Antibody variants against a cyanobacterial LytR/CpsA/Psr domain protein

A glutamate on a loop just past the end of a helix marked the middle of this site, with a leucine and a phenylalanine on either side of it. The target was a LytR/CpsA/Psr regulator C-terminal domain-containing protein from Cyanophyceae, possibly a single domain of it, and the binder was an antibody Fv. All structures and outcomes here came from computational prediction, and none was measured at the bench.

The target sequence: MIVMVSGSRCIQELPTPAIISLNKIIELEFKVILGDAPGVDNLVQQYLKSQGYQNVTVYYAMFNGNGKPRNSNGFKTVGVYGNYVDRDQQMCAIANYGLAIWDGKSRGTAANIQRVKRTKVIFA

The starting Fv: VH: EVQLVQSGAEVKKPGASVKVSCKASGYTNSNLRIHWVRQAPGQGLEWIGGIRRNNGNPIYRRKFQGRVTMTADTSTSTVYMELSSLRSEDTAVYYCARYGDTPLGYWGQGTLVTVSS VL: DVQVTQSPSSLSASVGDRVTITCRSSQSLIFEDFLIVLSWYLHKPGKAPQLLIYEGSTRASGVPDRFSGSGSGTDFTLTISSLQPEDFATYYCMQYRDRPITFGQGTKVEIK

Computed backbone of the complex, before any changes:
């Protein structure tokens, strides 16, 4: 089971429902895939690291075949050729389930919610 | 292919401790939890707890809290389960098992622990 | 704790029979409205348990298609469509939704 975690860049703190969902993902030992952005991506990475959970892969965009992840927190990384939309499309294509922590406004998160048919949405 | 190889059978007296090892090989994700399950004679399967090899953070079934200690040695890909203050009802076959693409799909061969006076 | 209860505790059957074993959970075993977190195991004396079915109905690799799992919510069934000599064993369901992980009490399938 592969869970794509996504969310808004402006969120500064994970809400309690998000922590509860992440704890269940850890308990069920699902593979987590997520981006390298500030906000939700980084907060979730930090939380999973604090719990000692390492079944996590961070995806980043390789513009012109180059680049480094903005945030990876010591997790395994995968570079995707192209832009951030290309990265997100590749992640959504392999995900079985989505967890989105969304401000109700960010368009990237809205797009990922639509691409992963079974997505739990948590407003923050 | 994942292989879990356990230490050999043990005979112990009541009040003693036993330490069973489980060495994992042939897989790339050492972060998944190794679980311990036992079967006493004439009884069903009973989950004891589990530990992740990479960080050594155990979880224990409440029944065993205070008597069981699980540790991990990442350099040898081995986890250990130690059960103290042994009683005759602790006589069982002890299995290690782990997740992969499936829940508890990979099992060790079992370790018979006999507690007798 | 989540309790799982099997029925029957034992049964006698002949080679070729259709065998049905049930497992009932005290709480729903549906994770996030789609994933069934229940598995079935075969166990023979002197051998490690063998995973047959996970996620309620998915056969593990190498498991013959005569084994099938069904059910949802709290009620689950393992079916062996045509019993073979190697299928005489004890069968367990396991819930892995919540800690502690719990097994059913087992169903012993014996030769008639």
């Amino acid at each position: 089971m592969i869970v794509m975690v996504s969310g808004s860049r402006c969120i500064q703190e994970l809400p309690t429902p998000a922590i509860i969902s992440l704890n269940k993902i850890i308990e069920l030992e699902f593979k987590v895939i997520l981006g390298d952005a500030p906000g939700v991506d980084n907060l979730v990475q930090q939380y999973l690291k604090s719990q000692g959970y390492q079944n996590v892969t961070v995806y980043y965009a390789m513009f012109n075949g180059n680049g480094k992840p903005r945030n990876s927190n010591g997790f395994k990384t995968v570079g995707v050729y192209g832009n951030y939309v290309d990265r997100d499309q590749q992640m959504c294509a392999i995900a079985n389930y989505g967890l989105a922590i969304w401000d109700g406004k960010s368009r990237g998160t809205a797009a990922n919610i639509q691409r992963v048919k079974r997505t739990k949405v948590i407003f923050a | 292919e994942v292989q879990l190889v356990q230490s050999g059978a043990e005979v112990k007296k009541p009040g003693a401790s036993v330490k069973v090892s489980c060495k994992a090989s042939g897989y790339t994700n050492s972060n998944l939890r190794i679980h311990w399950v036992r079967q006493a004679p004439g009884q069903g399967l009973e989950w004891i707890g589990g530990i992740r090899r990479n960080n050594g953070n155990p979880i224990y079934r409440r029944k065993f809290q205070g008597r069981v200690t699980m540790t991990a040695d990442t350099s040898t890909s081995t986890v250990y389960m130690e059960l103290s203050s042994l009683r005759s009802e602790d006589t069982a076959v002890y299995y290690c098992a782990r997740y992969g693409d499936t829940p508890l799909g990979y099992w060790g061969q079992g370790t018979l622990v006999t507690v007798s006076s | 704790d989540v309790q799982v209860t099997q029925s029957p505790s034992s049964l006698s059957a002949s080679v070729g029979d259709r065998v049905t074993i049930t497992c009932r959970s005290s709480q729903s075993l549906i994770f996030e409205d789609f994933l069934i977190v229940l598995s079935w195991y075969l166990h023979k004396p002197g051998k490690a348990p063998q995973l047959l079915i996970y996620e309620g109905s998915t056969r593990a690799s190498g498991v013959p298609d005569r084994f099938s799992g069904s059910g949802s919510g709290t009620d689950f069934t393992l079916t062996i469509s045509s019993l073979q000599p190697e299928d005489f064993a004890t069968y367990y369901c396991m819930q892995y939704r919540d800690r502690p992980i719990t097994f059913g009490q087992g169903t012993k399938v014996e030769i008639k």

Residues are numbered sequentially along each chain, not by an antibody scheme. At the start, that glutamate, target Glu29, lay against heavy Leu32, Arg33, His35 and Tyr99. Light CDR1 covered a largely nonpolar patch of target Met1, Leu28, Phe30 and Tyr97, while light CDR3 met the charges of target Lys24 and Glu27 on the helix. Each variant was made from the working design, meaning the best so far, and compared with it.

Light Phe31 to Tyr with light Leu35 to Ile came out behind in the prediction. Both positions sat in CDR1, where Phe31 had rested on target Lys24, Leu28 and Phe30, and Leu35 on target Met1 and Phe30. An added hydroxyl or a shifted branch may have fitted this patch poorly, but the variant could not be placed reliably on the target, so the cause stayed open.

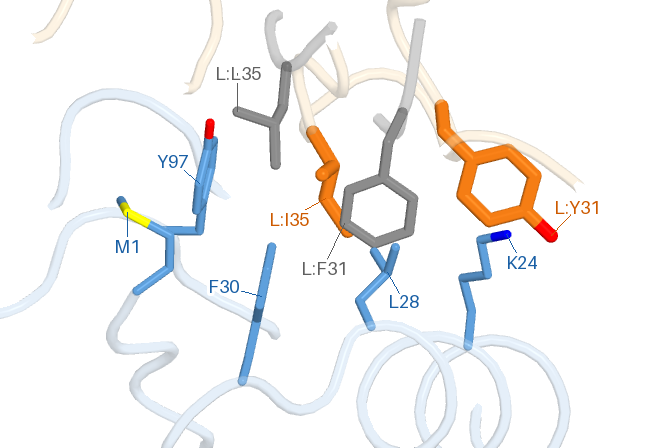
Light Phe31 to Tyr and Leu35 to Ile, with old side chains in gray, new ones in orange, and target Met1, Lys24, Leu28, Phe30 and Tyr97 in blue. Throughout, dashed lines are the polar contacts of just the one model drawn; only those that persist from model to model count as bonds in the text.

Heavy Asn55 to Tyr, heavy Tyr99 to Met and light Phe34 to Ser were together computed to be unfavorable. Heavy Asn55 had only grazed target Gln51 and Gly52, whereas heavy Tyr99 had lain against target Leu28 and Glu29, and light Phe34 against target Met1, Tyr97 and Arg118. Losing those rings was a plausible cost, although no dependable model of the complex emerged to show it.

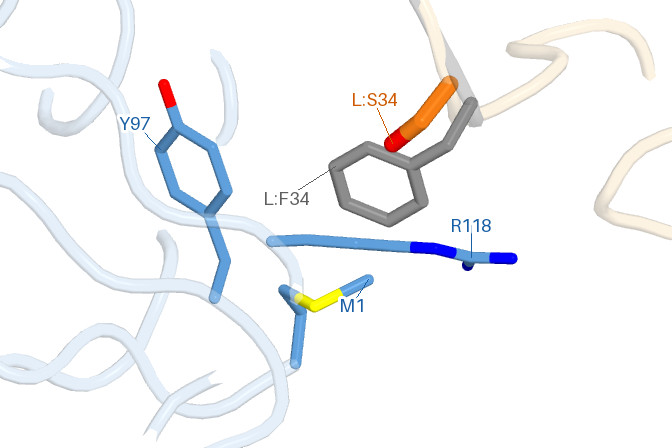
Light Phe34 to Ser near target Met1, Tyr97 and Arg118, with the variant superposed on the earlier design's pose.

For heavy Asn31 to Arg, heavy Arg33 to Asn and light Arg97 to Ile, the predicted effect was positive, and all three entered the working design. In heavy CDR1, Asn33 hydrogen-bonded to target Glu29, which the arginine had held through its backbone, while Arg31 gave up the old packing on target Gln54 and found no stable partner. Light Ile97 made a backbone hydrogen bond to target Lys24, previously only brushed. Elsewhere, heavy Asn54 settled against target Tyr53, and light Arg99 traded its salt bridge with target Glu27 for a hydrogen bond to that residue's backbone. No single mutation could take the credit.

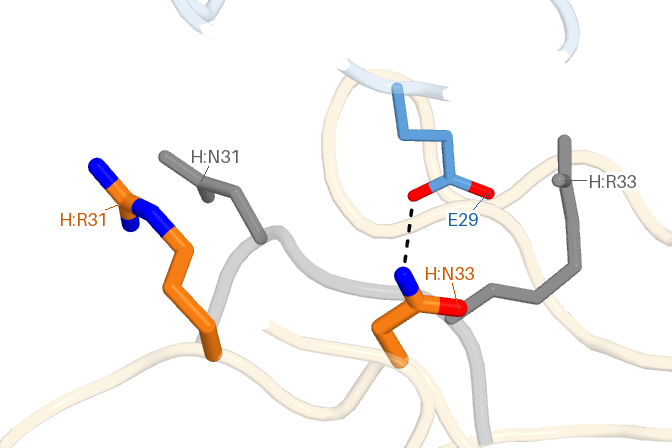
Heavy Asn31 to Arg and Arg33 to Asn with target Glu29, the old binder superposed on the new pose.

Heavy Asn54 to Ser was predicted to be harmless but no help, and it was not kept. This CDR2 asparagine had touched target Tyr53 and Gln54, and serine still reached Tyr53, which suggested that the extra contact counted for little.

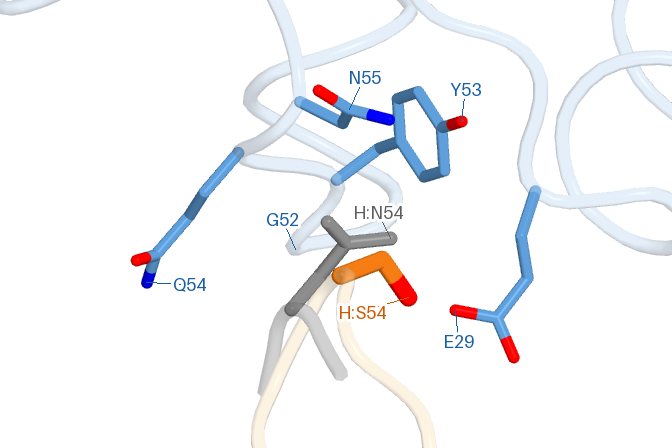
Heavy Asn54 to Ser beside target Glu29 and the loop from Gly52 to Asn55.

Heavy Asn33 to Pro had a negative predicted effect. The asparagine had hydrogen-bonded to target Glu29, and proline hardly reached it. With neither a backbone NH nor a polar side chain, proline has no donor to offer a carboxylate, and its ring may also have constrained the loop awkwardly.

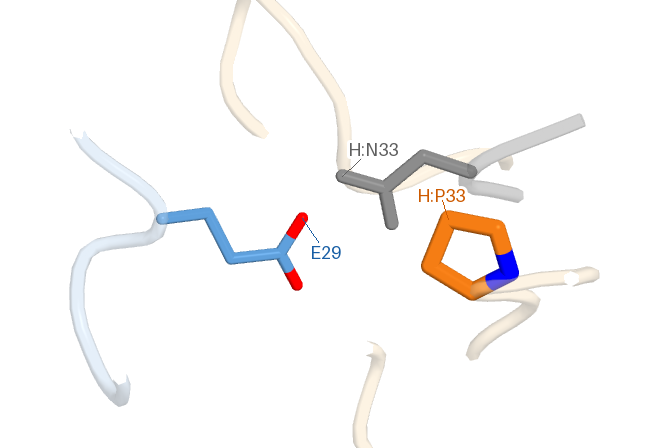
Heavy Asn33 to Pro next to target Glu29.

Heavy Arg31 to Ser came out ahead in the prediction and was carried forward. Where arginine had made no lasting contact, serine tucked against target Tyr53 and Gln54 and hydrogen-bonded to the Gln54 backbone. Heavy His35 also regained a hydrogen bond to target Glu29, though heavy Asn54 slipped off Tyr53. A small polar side chain probably let CDR1 approach the main chain of this target loop more closely.

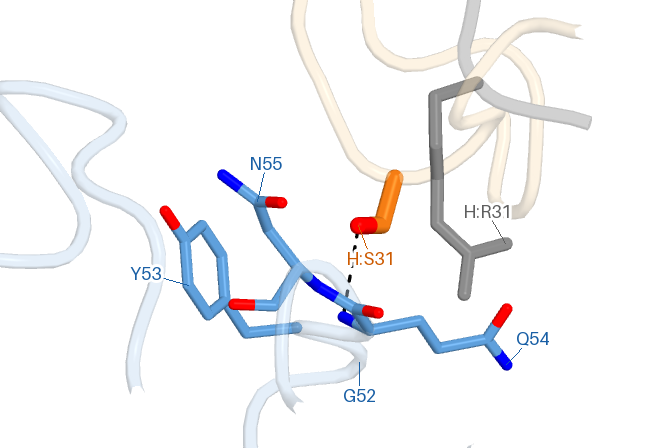
Heavy Arg31 to Ser with target Gly52, Tyr53, Gln54 and Asn55, the old binder overlaid on the new pose.

The combination of heavy Ser31 to Tyr, heavy Tyr99 to Ser and light Phe34 to Glu was computed to be strongly unfavorable. Heavy Tyr31 still touched target Gln54 but lacked the backbone hydrogen bond and the Tyr53 contact. In heavy CDR3, Ser99 scarcely reached target Glu29, which the ring had covered. Light Glu34 stayed against target Tyr97 and Arg118, putting a charge where an aromatic face had been. Any of these could have contributed.

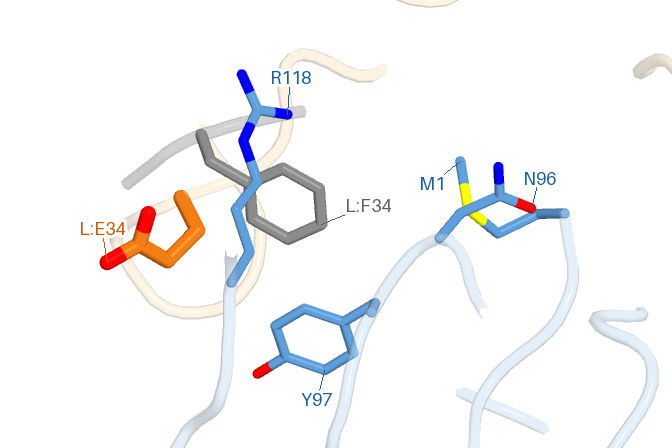
Light Phe34 to Glu among target Met1, Asn96, Tyr97 and Arg118.

Heavy Asn33 to Val was predicted to be helpful and joined the working design. Asparagine had both packed and hydrogen-bonded with target Glu29, and valine kept only the packing, so the contacts alone did not explain the gain. A compact, beta-branched residue may have steadied the loop or been cheaper to bury, and unlike proline it retained a backbone NH.

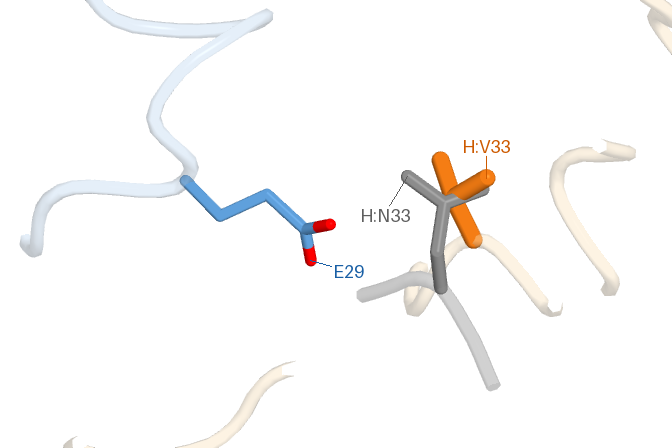
Heavy Asn33 to Val alongside target Glu29.

With heavy Arg52 to Met, heavy Tyr99 to Ile and light Phe31 to Met, the design fell far behind in the prediction. Heavy Arg52 had leaned on target Gly52, heavy Tyr99 on target Leu28 and Glu29, and light Phe31 on target Lys24, Leu28, Phe30 and Tyr97. The variant had no trustworthy docked arrangement, so the loss could not be traced to a particular contact.

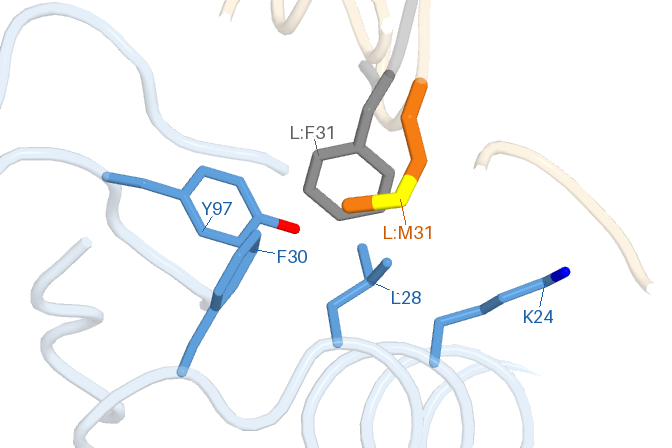
Light Phe31 to Met with target Lys24, Leu28, Phe30 and Tyr97.

Heavy Tyr99 to Arg, light Glu32 to Phe and light Arg99 to Phe had a large negative predicted effect. The new heavy arginine only skimmed target Leu28 and Glu29. Light Phe32 found packing on target Ser21, Ile25, Leu99 and Lys120, but at the price of the glutamate's salt bridge to Lys120. Light Phe99 stayed on target Glu27 without the earlier backbone hydrogen bond, and heavy Ser31 lost its bond to target Gln54. The added nonpolar contact apparently could not repay these losses.

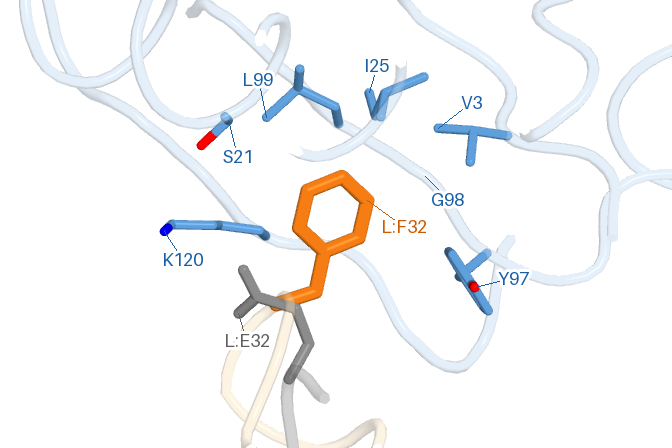
Light Glu32 to Phe near target Ser21, Ile25, Tyr97, Leu99 and Lys120.

Pairing light Leu35 to Phe with light Arg99 to Leu was predicted to be very harmful. Light Phe35 kept target Met1 but left target Phe30 for Tyr97 and Arg118, the surface already used by light Phe34, which lost its own hold on Met1. Light Leu99 preserved the packing and backbone hydrogen bond with target Glu27, but removed a positive charge beside an acidic stretch. Crowding of the adjacent rings and the missing charge were both reasonable suspects.

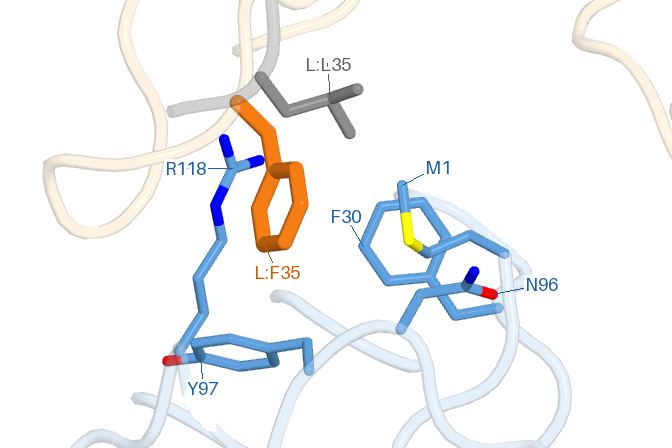
Light Leu35 to Phe with target Met1, Phe30, Asn96, Tyr97 and Arg118.

A variant carrying heavy Ser31 to Phe, light Glu32 to Asp and light Ile97 to Leu was computed to be unfavorable. Heavy Phe31 made no consistent contact where serine had fitted against target Tyr53 and Gln54. The shorter light Asp32 hydrogen-bonded to target Ser21 and ceded the Lys120 salt bridge to light Asp33. Light Leu97 lost the backbone hydrogen bond to target Lys24, so contacts shifted even at the conservatively mutated positions.

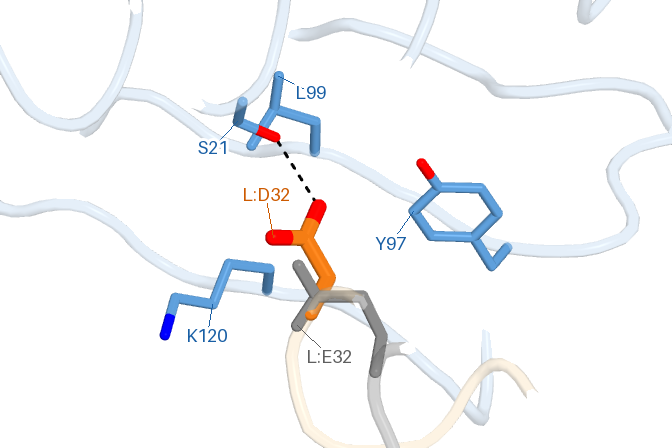
Light Glu32 to Asp beside target Ser21, Tyr97, Leu99 and Lys120.

Heavy Tyr99 to Phe, light Tyr96 to Thr and light Arg99 to Pro came out far behind in the prediction. Heavy Phe99 held on to target Glu29 but no longer covered Leu28. Light Pro99 still lay on target Glu27 but lost the backbone hydrogen bond, as might be expected without an NH. Light position 96 made only glancing contact with target Leu28 either way, so any cost there probably arose within the antibody.

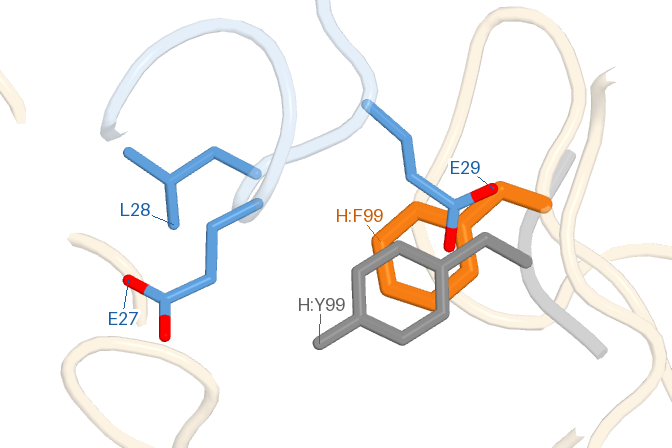
Heavy Tyr99 to Phe with target Glu27, Leu28 and Glu29.

For heavy Ser31 to Arg with light Tyr96 to Gly, the predicted effect was strongly negative. Heavy Arg31 touched target Gln54 but lost Tyr53 and the backbone hydrogen bond, in line with the earlier comparison of these two residues. Light Gly96, like the tyrosine, was marginal to target Leu28. Replacing a large ring with glycine may nevertheless have loosened light CDR3.

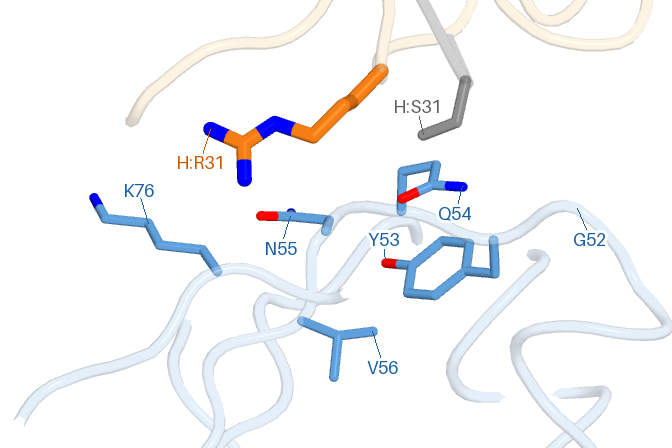
Heavy Ser31 to Arg near target Gly52 through Val56 and Lys76.

Light Phe31 to Val with light Ile97 to Arg was computed to be favorable, and both mutations were kept. Valine gave up the ring's packing on target Lys24, Leu28, Phe30 and Tyr97 and merely brushed Leu28. Light Arg97, the starting residue, made the same backbone hydrogen bond to target Lys24 as isoleucine. These local contacts did not account for the gain. Across the interface, however, heavy Asn29 now packed against target Asn55, and heavy Leu32 against target Tyr53 and Asn55, so the Fv may have reseated slightly.

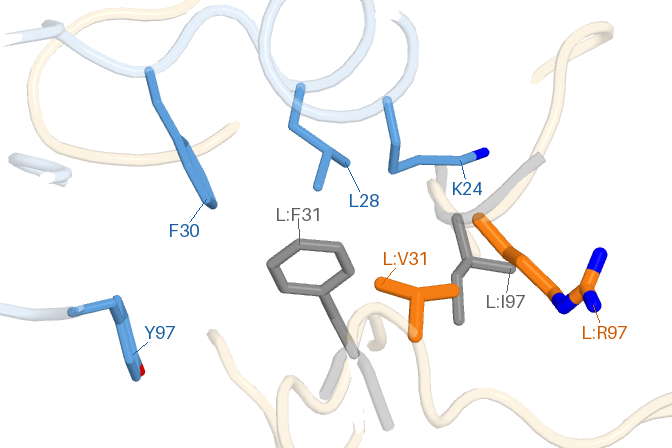
Light Phe31 to Val and Ile97 to Arg with target Lys24, Leu28, Phe30 and Tyr97.

That variant was the best overall, far ahead of the start in the prediction and with a confidently modelled interface. Its net mutations were heavy Asn31 to Ser, heavy Arg33 to Val and light Phe31 to Val.

The final Fv: VH: EVQLVQSGAEVKKPGASVKVSCKASGYTNSSLVIHWVRQAPGQGLEWIGGIRRNNGNPIYRRKFQGRVTMTADTSTSTVYMELSSLRSEDTAVYYCARYGDTPLGYWGQGTLVTVSS VL: DVQVTQSPSSLSASVGDRVTITCRSSQSLIVEDFLIVLSWYLHKPGKAPQLLIYEGSTRASGVPDRFSGSGSGTDFTLTISSLQPEDFATYYCMQYRDRPITFGQGTKVEIK

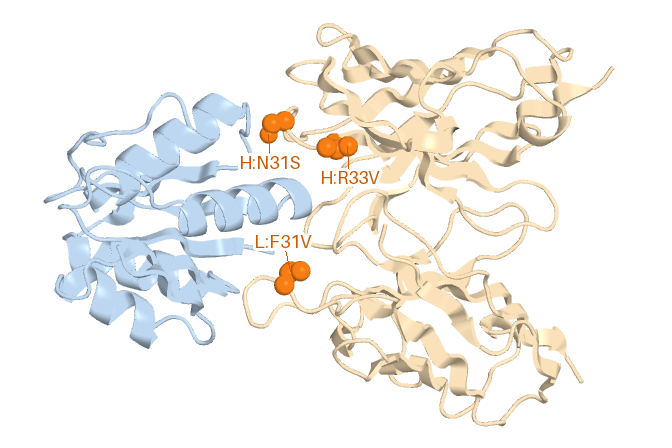
The whole final complex, with the target in pale blue, the binder in pale orange and side chains that differ from the start as orange spheres.

The predictions favored a binder that enclosed target Glu29, with a compact valine at heavy 33, a hydrogen-bonding histidine at heavy 35 and a tyrosine at heavy 99 that also covered target Leu28. Against target Tyr53 and Gln54, they favored a small hydrogen-bonding serine at heavy 31. The valine and serine had the firmest support, since each was tested alone. Every replacement of heavy Tyr99 fell behind, but always in company with other mutations.

On the light chain, where all the evidence came from combined mutations, the favored design had Glu32 paired with target Lys120, an aromatic Phe34 on target Tyr97 and Arg118, and an aliphatic Leu35 on target Phe30. Light Asp98 faced target Lys24, and light Arg99 lay by target Glu27 and Glu29. Light 31 did not need a ring, although variants with tyrosine or methionine there fared poorly. The predictions argued against proline at heavy 33, long or bulky side chains at heavy 31 and, more tentatively, removing the rings of heavy Tyr99, light Phe34 and light Tyr96 or the charges of light Glu32 and Arg99.